# Reading an antibody interface on dihydrofolate reductase

Our target was a Bacillota dihydrofolate reductase, the enzyme that reduces dihydrofolate to tetrahydrofolate. The site in question was a largely hydrophobic cleft among helices, strands and loops, with charged residues along its rim.

Here is the target: MLSLMVAVAENNVIGKDNKLIWHIPNDLKYFKSVTSGHKILMGRKTFQSLPGILPGRPHLVLTRDRSFNVEDERVTVLHGMEEVMPYVDSEEEIFVVGGAEIYKTLLPYCKKAYITRINESFEGDAFFPHFDESMWITDSITEGIVDEKNKYPHSFYVYTRK

And here is the starting antibody Fv: VH: QVQLVQSGAEVKKPGASVKVSCKAFGYTFTNFDIHWVRQAPGQGLEWVGWINPDSGETNYAQKFQGRVTMTRDTSISTAYMELSRLRSDDTAVYYCARASSFRYIPGIIVYWGQGTMVTVSS VL: DIQMTQSPSSVSASVGDRVTIACRASQSVGDTLNWYQQRPGKAPQLLIYAADFFQSGVPSRFSGSGSGTDFTLTINSLQPEDFATYYCQQWLETPYTFGGGTKLEIK

Structure prediction before any mutation:
């Protein structure tokens, strides 16, 4: 079962040149809490943006580049949807963590979505795909604490596909 | 493999300028910020600033504002740090380093160059 | 600026010992804290990031803990290669300040 996980600006921006253009420490804590002990699925560019293999989270890397290889038991490289489908059909919850092309490709297969909505607009070149809220049940909305260190208004939305 | 290779050691007189280079290998240079960190002999680490190699945007620690200039040449995947009006207390090893860019964990300094010793003496 | 205070400034220990290094931020940094190891004559190396995430290849004898203002690096059963200087760093806001360092020496 795939669950989408993303932080998105008011103007639908998720990044610029594979870089994040905001910093919300509470969203880091949320990411750590929600994904701990689960597989995470990402594109090659997102994998290369990591500081390293994130602990406690087996990595699934989806790429069309058949020459791409990672020699680490915690990383599995997938080359197409036929290799993704066993994870879609699994009862195990697996988090899709980007980037933009991976969100677009995998959103139709996600049964849940964890969306941090930031009530600020940012200049960017990476966008979250069209998310038709009418096709989703809003399970919860949790307001993020705004303070000196979390200066952008934000809320944590959890959705389940109808 | 990600690798940062810096220019060689420099000896300068007070009032001079120094320009340290940092050539990047093993990744797309414009996709990650480059940080500069210095370490005076026997002292701790001090953050100098960062440059975004794609846009050329910079951020400098206030202590260095007006004396430091960070630039890059994307055609050769090289970042530069220039420090002007050198003083004896600018004697340090200067490191370049590449940050992570993952949306939840941005700006973690992960890969370090070998360092460039800059000595400022009369 | 956020000031980072490390203690102790140095510690003398033997192979097999357990060592704890503390780092305090002058204001809350949440989990935005890293630990670096620096061997003599070498560049720093990332050990732990986001308070308790291990960098790839870091031995399991290293652990990070804490959140907010108070953080700890623990090394269980010291090995000869662990004798180095350790730095904490906050990355919540610029300038990304480091602690003063803790030098770990062979007894």

Every structure and outcome you will meet was predicted by a model, and none was tested at the bench. HC and LC mark the antibody's heavy and light chains, and numbering is sequential along each chain. Each mutant was built on, and compared with, the best design so far, the incumbent.

## Arginine in place of HC Asp33

We began in CDR-H1, where HC Asp33 formed a salt bridge with target Lys19. With arginine there, computed binding held steady, and the incumbent stayed. The bridge disappeared, and the arginine lay against target Leu20, which HC Arg103 no longer touched. That salt bridge apparently contributed little on balance.

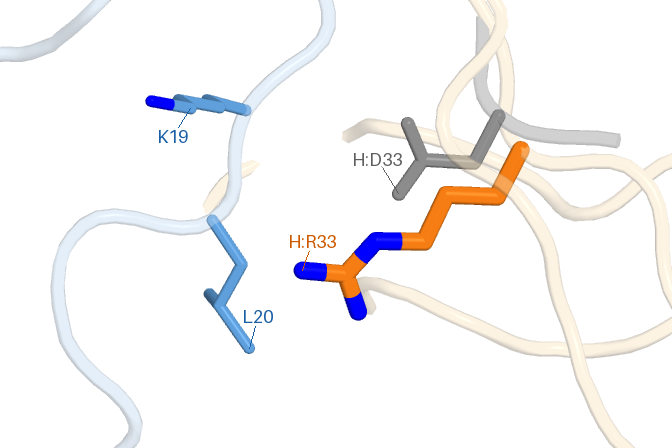
Arginine in place of HC Asp33 near target Lys19 and Leu20, with the old side chain gray, the new one orange and target residues blue. Each close-up shows one of several predicted models, with close polar atoms joined by dashes; the text counts only contacts that most of the models share.

## Tyrosine in place of HC Ser101

In CDR-H3, HC Ser101 touched target Lys19, hydrogen-bonded to the Asn18 backbone and paired backbones with Ser49. Tyrosine brought a large predicted loss. It kept the pairing but merely leaned on Asn18, while neighboring HC Phe102 lost its hold on target Thr46, Ser49 and Val97. The bulky ring probably displaced the loop.

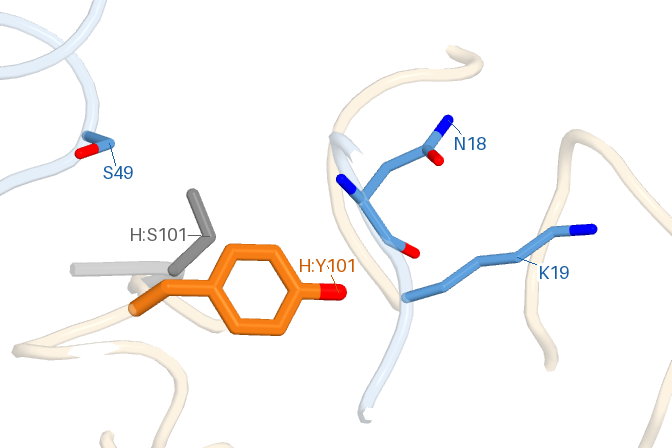
Tyrosine in place of HC Ser101, with target Asn18, Lys19 and Ser49.

## Leucine in place of HC Tyr104

Further along that loop, HC Tyr104 rested against target Asp27 and Phe31. The leucine mutant was far inferior by the score. Leucine kept both contacts and added Leu28, but HC Ser101 and Phe102 lost their backbone bonds to target Ser49. Hydrophobic contact alone seemed insufficient to seat the loop.

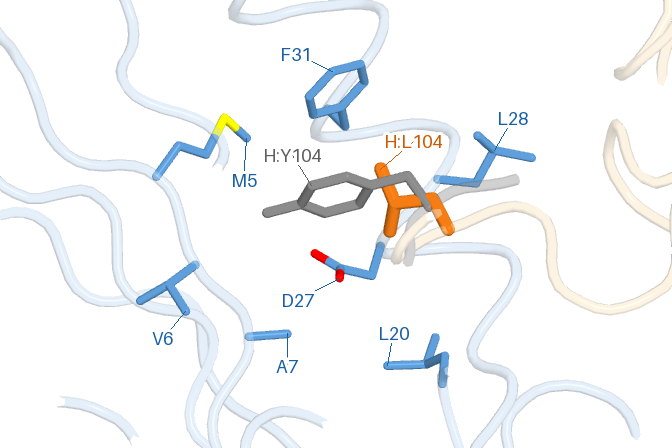
Leucine in place of HC Tyr104, among target Asp27, Leu28 and Phe31.

## Histidine in place of LC Tyr49

LC Tyr49, a framework residue, covered target Pro51 and Leu54. With histidine, predicted affinity was much lower. The smaller, more polar ring reached only Pro51, and the HC Asp33 salt bridge also went. This nonpolar patch likely needed the larger ring.

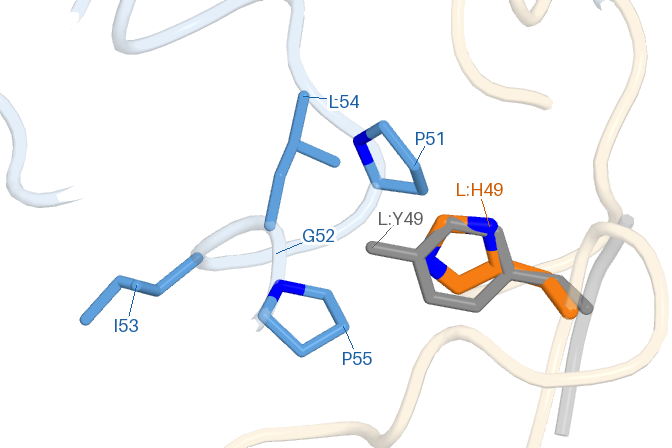
Histidine in place of LC Tyr49, beside target Pro51 through Pro55.

## Lysine in place of HC Asp54

In CDR-H2, HC Asp54 sat close to another acid, target Asp17. Computed binding went up with lysine, and this mutant became the incumbent. The lysine formed salt bridges with target Asp17 and Asp125. Turning repulsion into attraction presumably outweighed the contacts that HC Ser101 and Pro106 gave up.

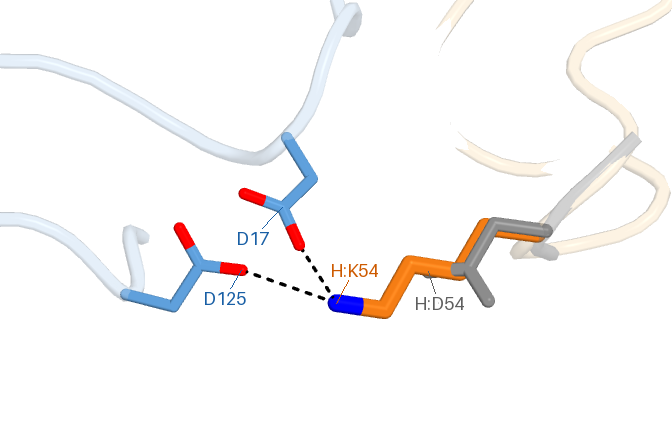
Lysine in place of HC Asp54, with target Asp17 and Asp125.

## Histidine in place of LC Phe53

LC Phe53, in CDR-L2, nestled among target Lys32, Leu54, Pro55 and Arg57. Histidine produced a large predicted loss. The model could not place this mutant reliably, so we had no new contacts to read. A polar ring may have suited those hydrocarbon surfaces poorly.

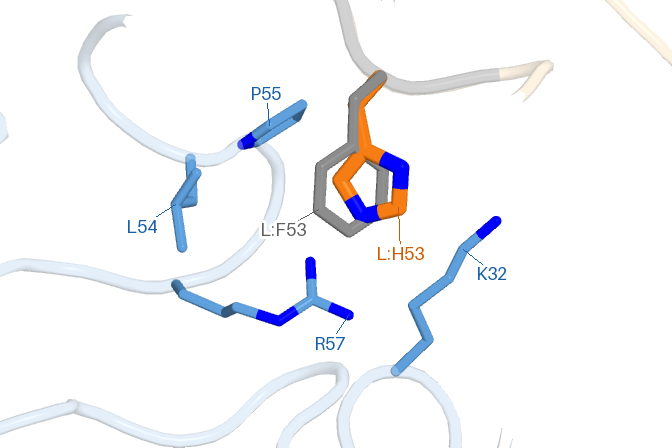
Histidine in place of LC Phe53, laid onto the incumbent's pose near target Lys32, Leu54, Pro55 and Arg57.

## Glycine in place of LC Leu92

In CDR-L3, LC Leu92 contacted target Pro25 and Lys149. Glycine left predicted affinity about level and was not kept. Both contacts vanished, but the backbone hydrogen-bonded to target His23, and LC Thr32 picked up Pro25, perhaps compensating.

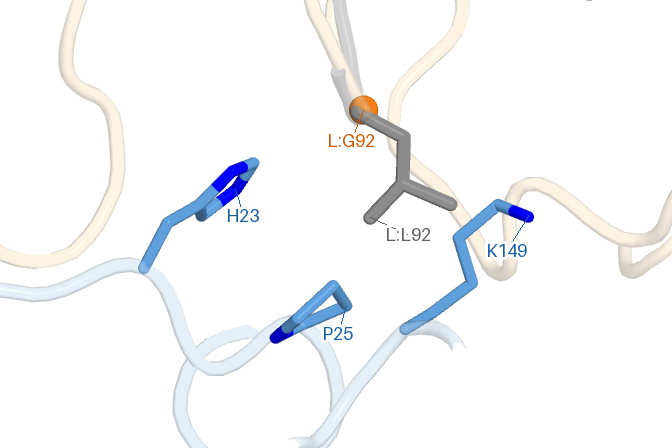
Glycine in place of LC Leu92, with target His23, Pro25 and Lys149.

## Glutamate in place of HC Pro106

Back in CDR-H3, HC Pro106 now touched only target Leu20. Glutamate gave a predicted gain and joined HC Lys54 in the incumbent. It kept that contact, reached target Lys19 and hydrogen-bonded to the Leu20 backbone. The added polar contact may have helped, as may an acid near a lysine, though no salt bridge appeared.

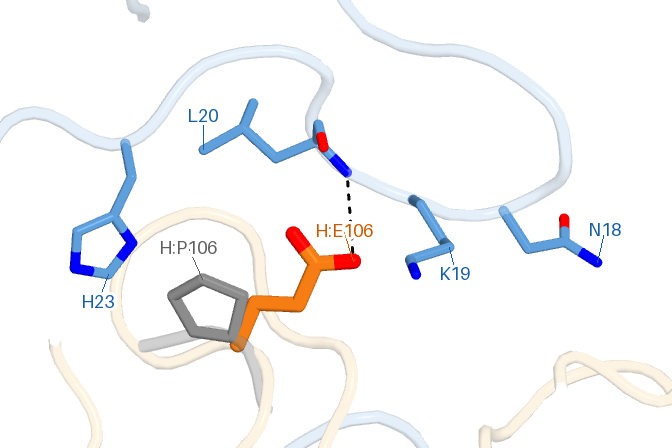
Glutamate in place of HC Pro106, near target Lys19, Leu20 and His23.

## Methionine in place of HC Tyr104

This replacement returned to HC Tyr104, still against target Asp27 and Phe31. Computed binding went down sharply. Methionine preserved both contacts, while HC Ile105 shifted from target Leu28 to Leu54. The contacts hardly explained so large a drop, but together with leucine, the result suggested a need for tyrosine's ring, its hydroxyl or both.

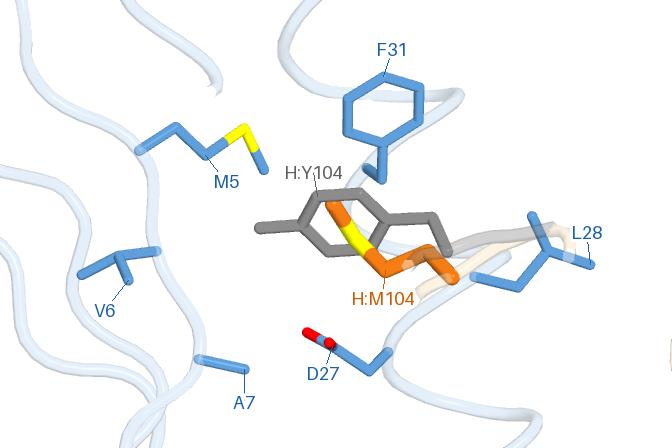
Methionine in place of HC Tyr104, among target Asp27, Leu28 and Phe31.

## Alanine in place of LC Leu92

Here alanine shortened the leucine that lay against target Pro25 and Lys149. The mutant roughly tied with the incumbent, which stayed. Alanine retained Lys149, and its backbone bonded to target His23. As with glycine, the leucine side chain looked dispensable.

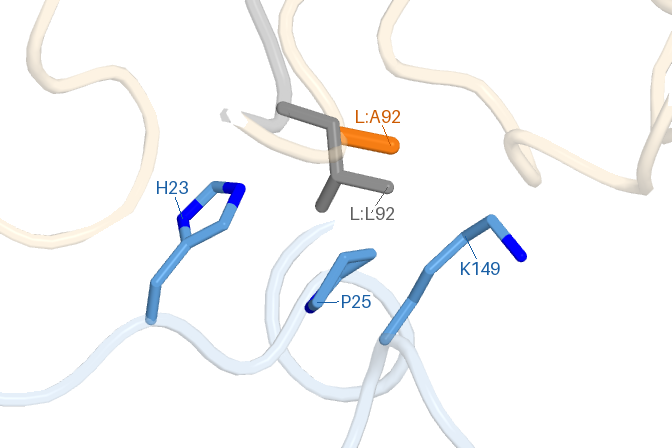
Alanine in place of LC Leu92, with target His23, Pro25 and Lys149.

## Tyrosine in place of LC Thr32

In CDR-L1, LC Thr32 only grazed target His23 and Leu28. The tyrosine mutant was superior by the score and became the incumbent. Tyrosine spread across target His23, Pro25 and Leu28 and hydrogen-bonded to the Ile24 backbone, probably filling unused space. Elsewhere, HC Tyr104 gained a bond to the target backbone at Ala7, while HC Glu106 lost its bond to Leu20.

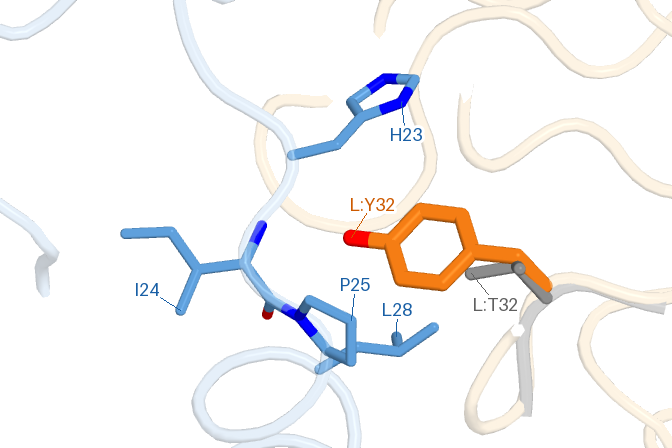
Tyrosine in place of LC Thr32, with target His23, Ile24, Pro25 and Leu28.

## Lysine in place of LC Ala50

LC Ala50, in CDR-L2, hydrogen-bonded through its backbone to target Lys32. Predicted affinity was far lower with lysine, and no dependable binding geometry emerged. Crowding was a plausible cause, possibly worsened by repulsion from Lys32.

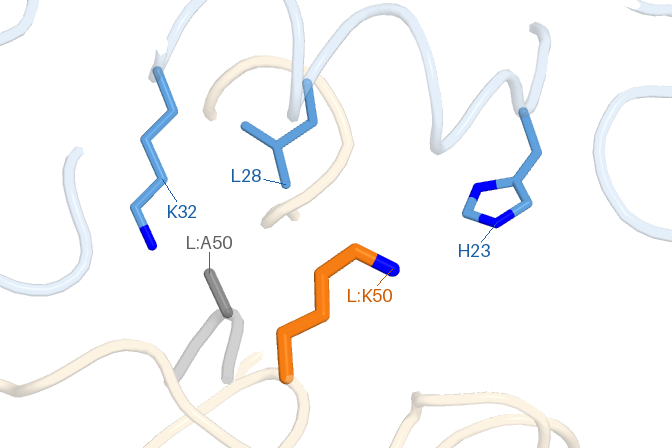
Lysine in place of LC Ala50, laid onto the incumbent's pose near target His23, Leu28 and Lys32.

## Glycine in place of HC Ser100

HC Ser100, early in CDR-H3, sat against target Pro51. A large predicted loss followed its replacement with glycine, which left Pro51 and only brushed Ser49. Contacts from the other HC loops to target Asp17 and Lys19 also changed. Glycine's flexibility may have loosened CDR-H3.

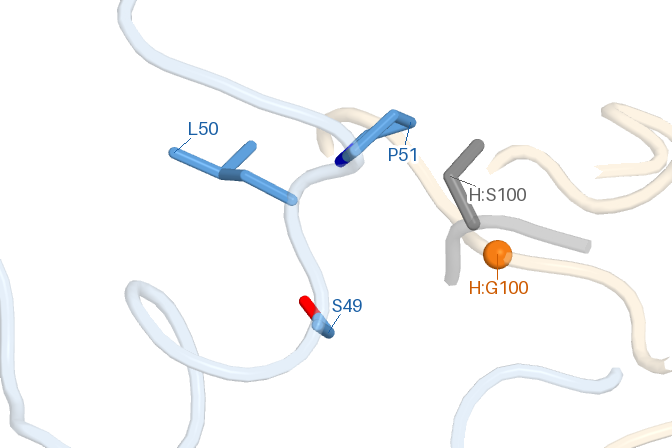
Glycine in place of HC Ser100, beside target Ser49, Leu50 and Pro51.

## Threonine in place of HC Phe102

In the same loop, HC Phe102 filled a pocket lined by target Phe31, Thr46, Ser49, Leu50 and Val97. With threonine, computed binding went down steeply. It reached only Ser49 and Leu50, and its backbone no longer paired with Ser49. The short side chain presumably left much of the pocket empty.

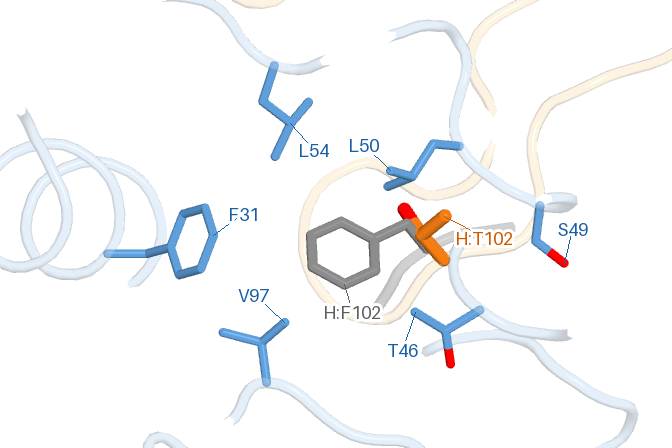
Threonine in place of HC Phe102, among target Phe31, Thr46, Ser49, Leu50 and Val97.

## Tyrosine in place of LC Ala50

This mutant put a ring at LC Ala50, whose backbone bonded to target Lys32. It was far inferior by the score, and its placement on the target was uncertain. Since neutral tyrosine fared like lysine, size seemed a likelier common cause than charge.

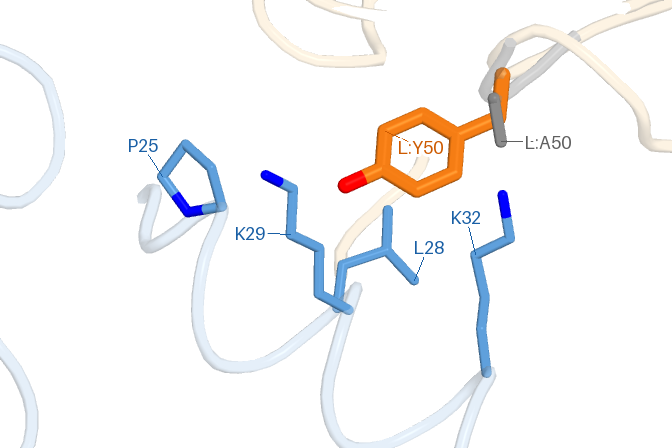
Tyrosine in place of LC Ala50, laid onto the incumbent's pose near target Pro25, Leu28, Lys29 and Lys32.

## Tyrosine in place of LC Leu92

By now LC Leu92 touched target Pro25 and Lys149 and bonded through its backbone to His23. With tyrosine, predicted affinity was lower. Those contacts survived, and a hydrogen bond to the Lys149 backbone appeared. However, HC Tyr104 lost its bonds to target Val6 and Ala7, and HC Glu106 lost one to His23. Small residues had been tolerated here, so extra bulk may have nudged CDR-H3 out of position.

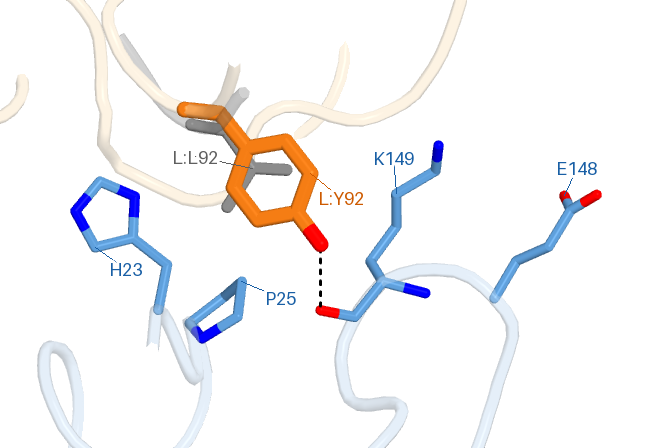
Tyrosine in place of LC Leu92, with target His23, Pro25 and Lys149.

## Asparagine in place of LC Phe53

Here asparagine replaced the ring lying among target Lys32, Leu54, Pro55 and Arg57. The predicted loss was large. Asparagine touched and hydrogen-bonded to Lys32 but abandoned the rest. Taken with histidine, this suggested that the patch needed a broad nonpolar face.

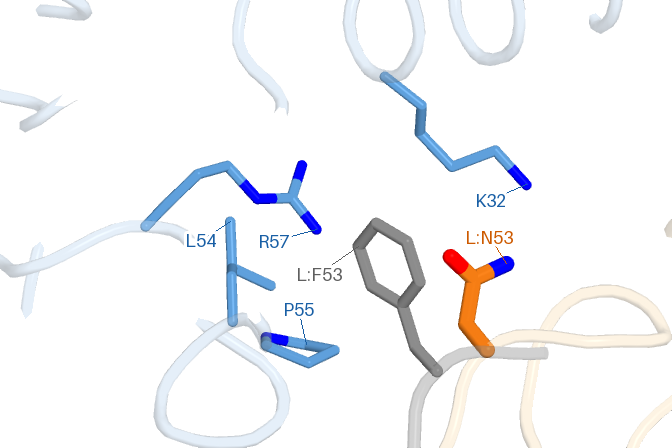
Asparagine in place of LC Phe53, with target Lys32, Leu54, Pro55 and Arg57.

## HC Lys54, HC Glu106 and LC Tyr32 together

The best design carried lysine in place of HC Asp54, glutamate in place of HC Pro106 and tyrosine in place of LC Thr32. It was far superior to the start by the score, and its interface was predicted with confidence.

Here is its sequence: VH: QVQLVQSGAEVKKPGASVKVSCKAFGYTFTNFDIHWVRQAPGQGLEWVGWINPKSGETNYAQKFQGRVTMTRDTSISTAYMELSRLRSDDTAVYYCARASSFRYIEGIIVYWGQGTMVTVSS VL: DIQMTQSPSSVSASVGDRVTIACRASQSVGDYLNWYQQRPGKAPQLLIYAADFFQSGVPSRFSGSGSGTDFTLTINSLQPEDFATYYCQQWLETPYTFGGGTKLEIK

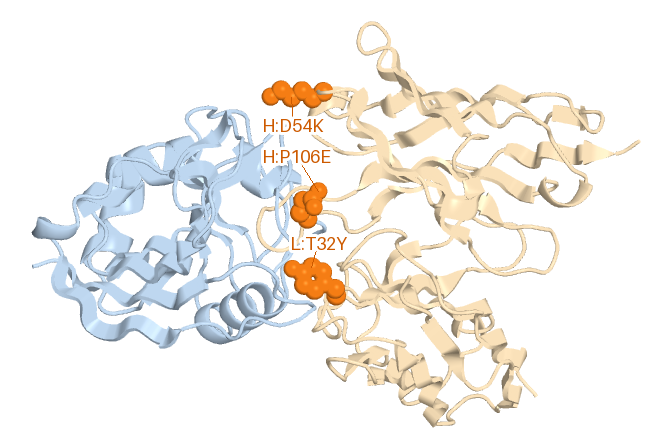
The whole final complex, with the target pale blue, the antibody pale orange and the replaced side chains as orange spheres.

So what did this target want? At the center, the predictions favored aromatic side chains on CDR-H3: HC Phe102 in the pocket around target Phe31, Leu50 and Val97, and HC Tyr104 against Asp27 and Phe31, bonding to the Val6 and Ala7 backbone. They also favored large rings at LC Tyr49 and Phe53, over target Pro51, Leu54 and Pro55.

Around that core, they favored a positive HC Lys54 facing target Asp17 and Asp125, a polar HC Glu106 beside target Lys19 and His23, and an aromatic LC Tyr32 across target His23, Pro25 and Leu28. There was some latitude at HC 33, which tolerated arginine, and at LC 92, which tolerated smaller residues.

The predictions argued against trading the aromatic anchors for smaller or more polar side chains, against glycine at HC 100, and against bulk at HC 101, LC 50 or LC 92. And they gave us reason to inspect the whole interface, since an extra contact at the replaced residue could come with lost hydrogen bonds elsewhere and lower predicted affinity.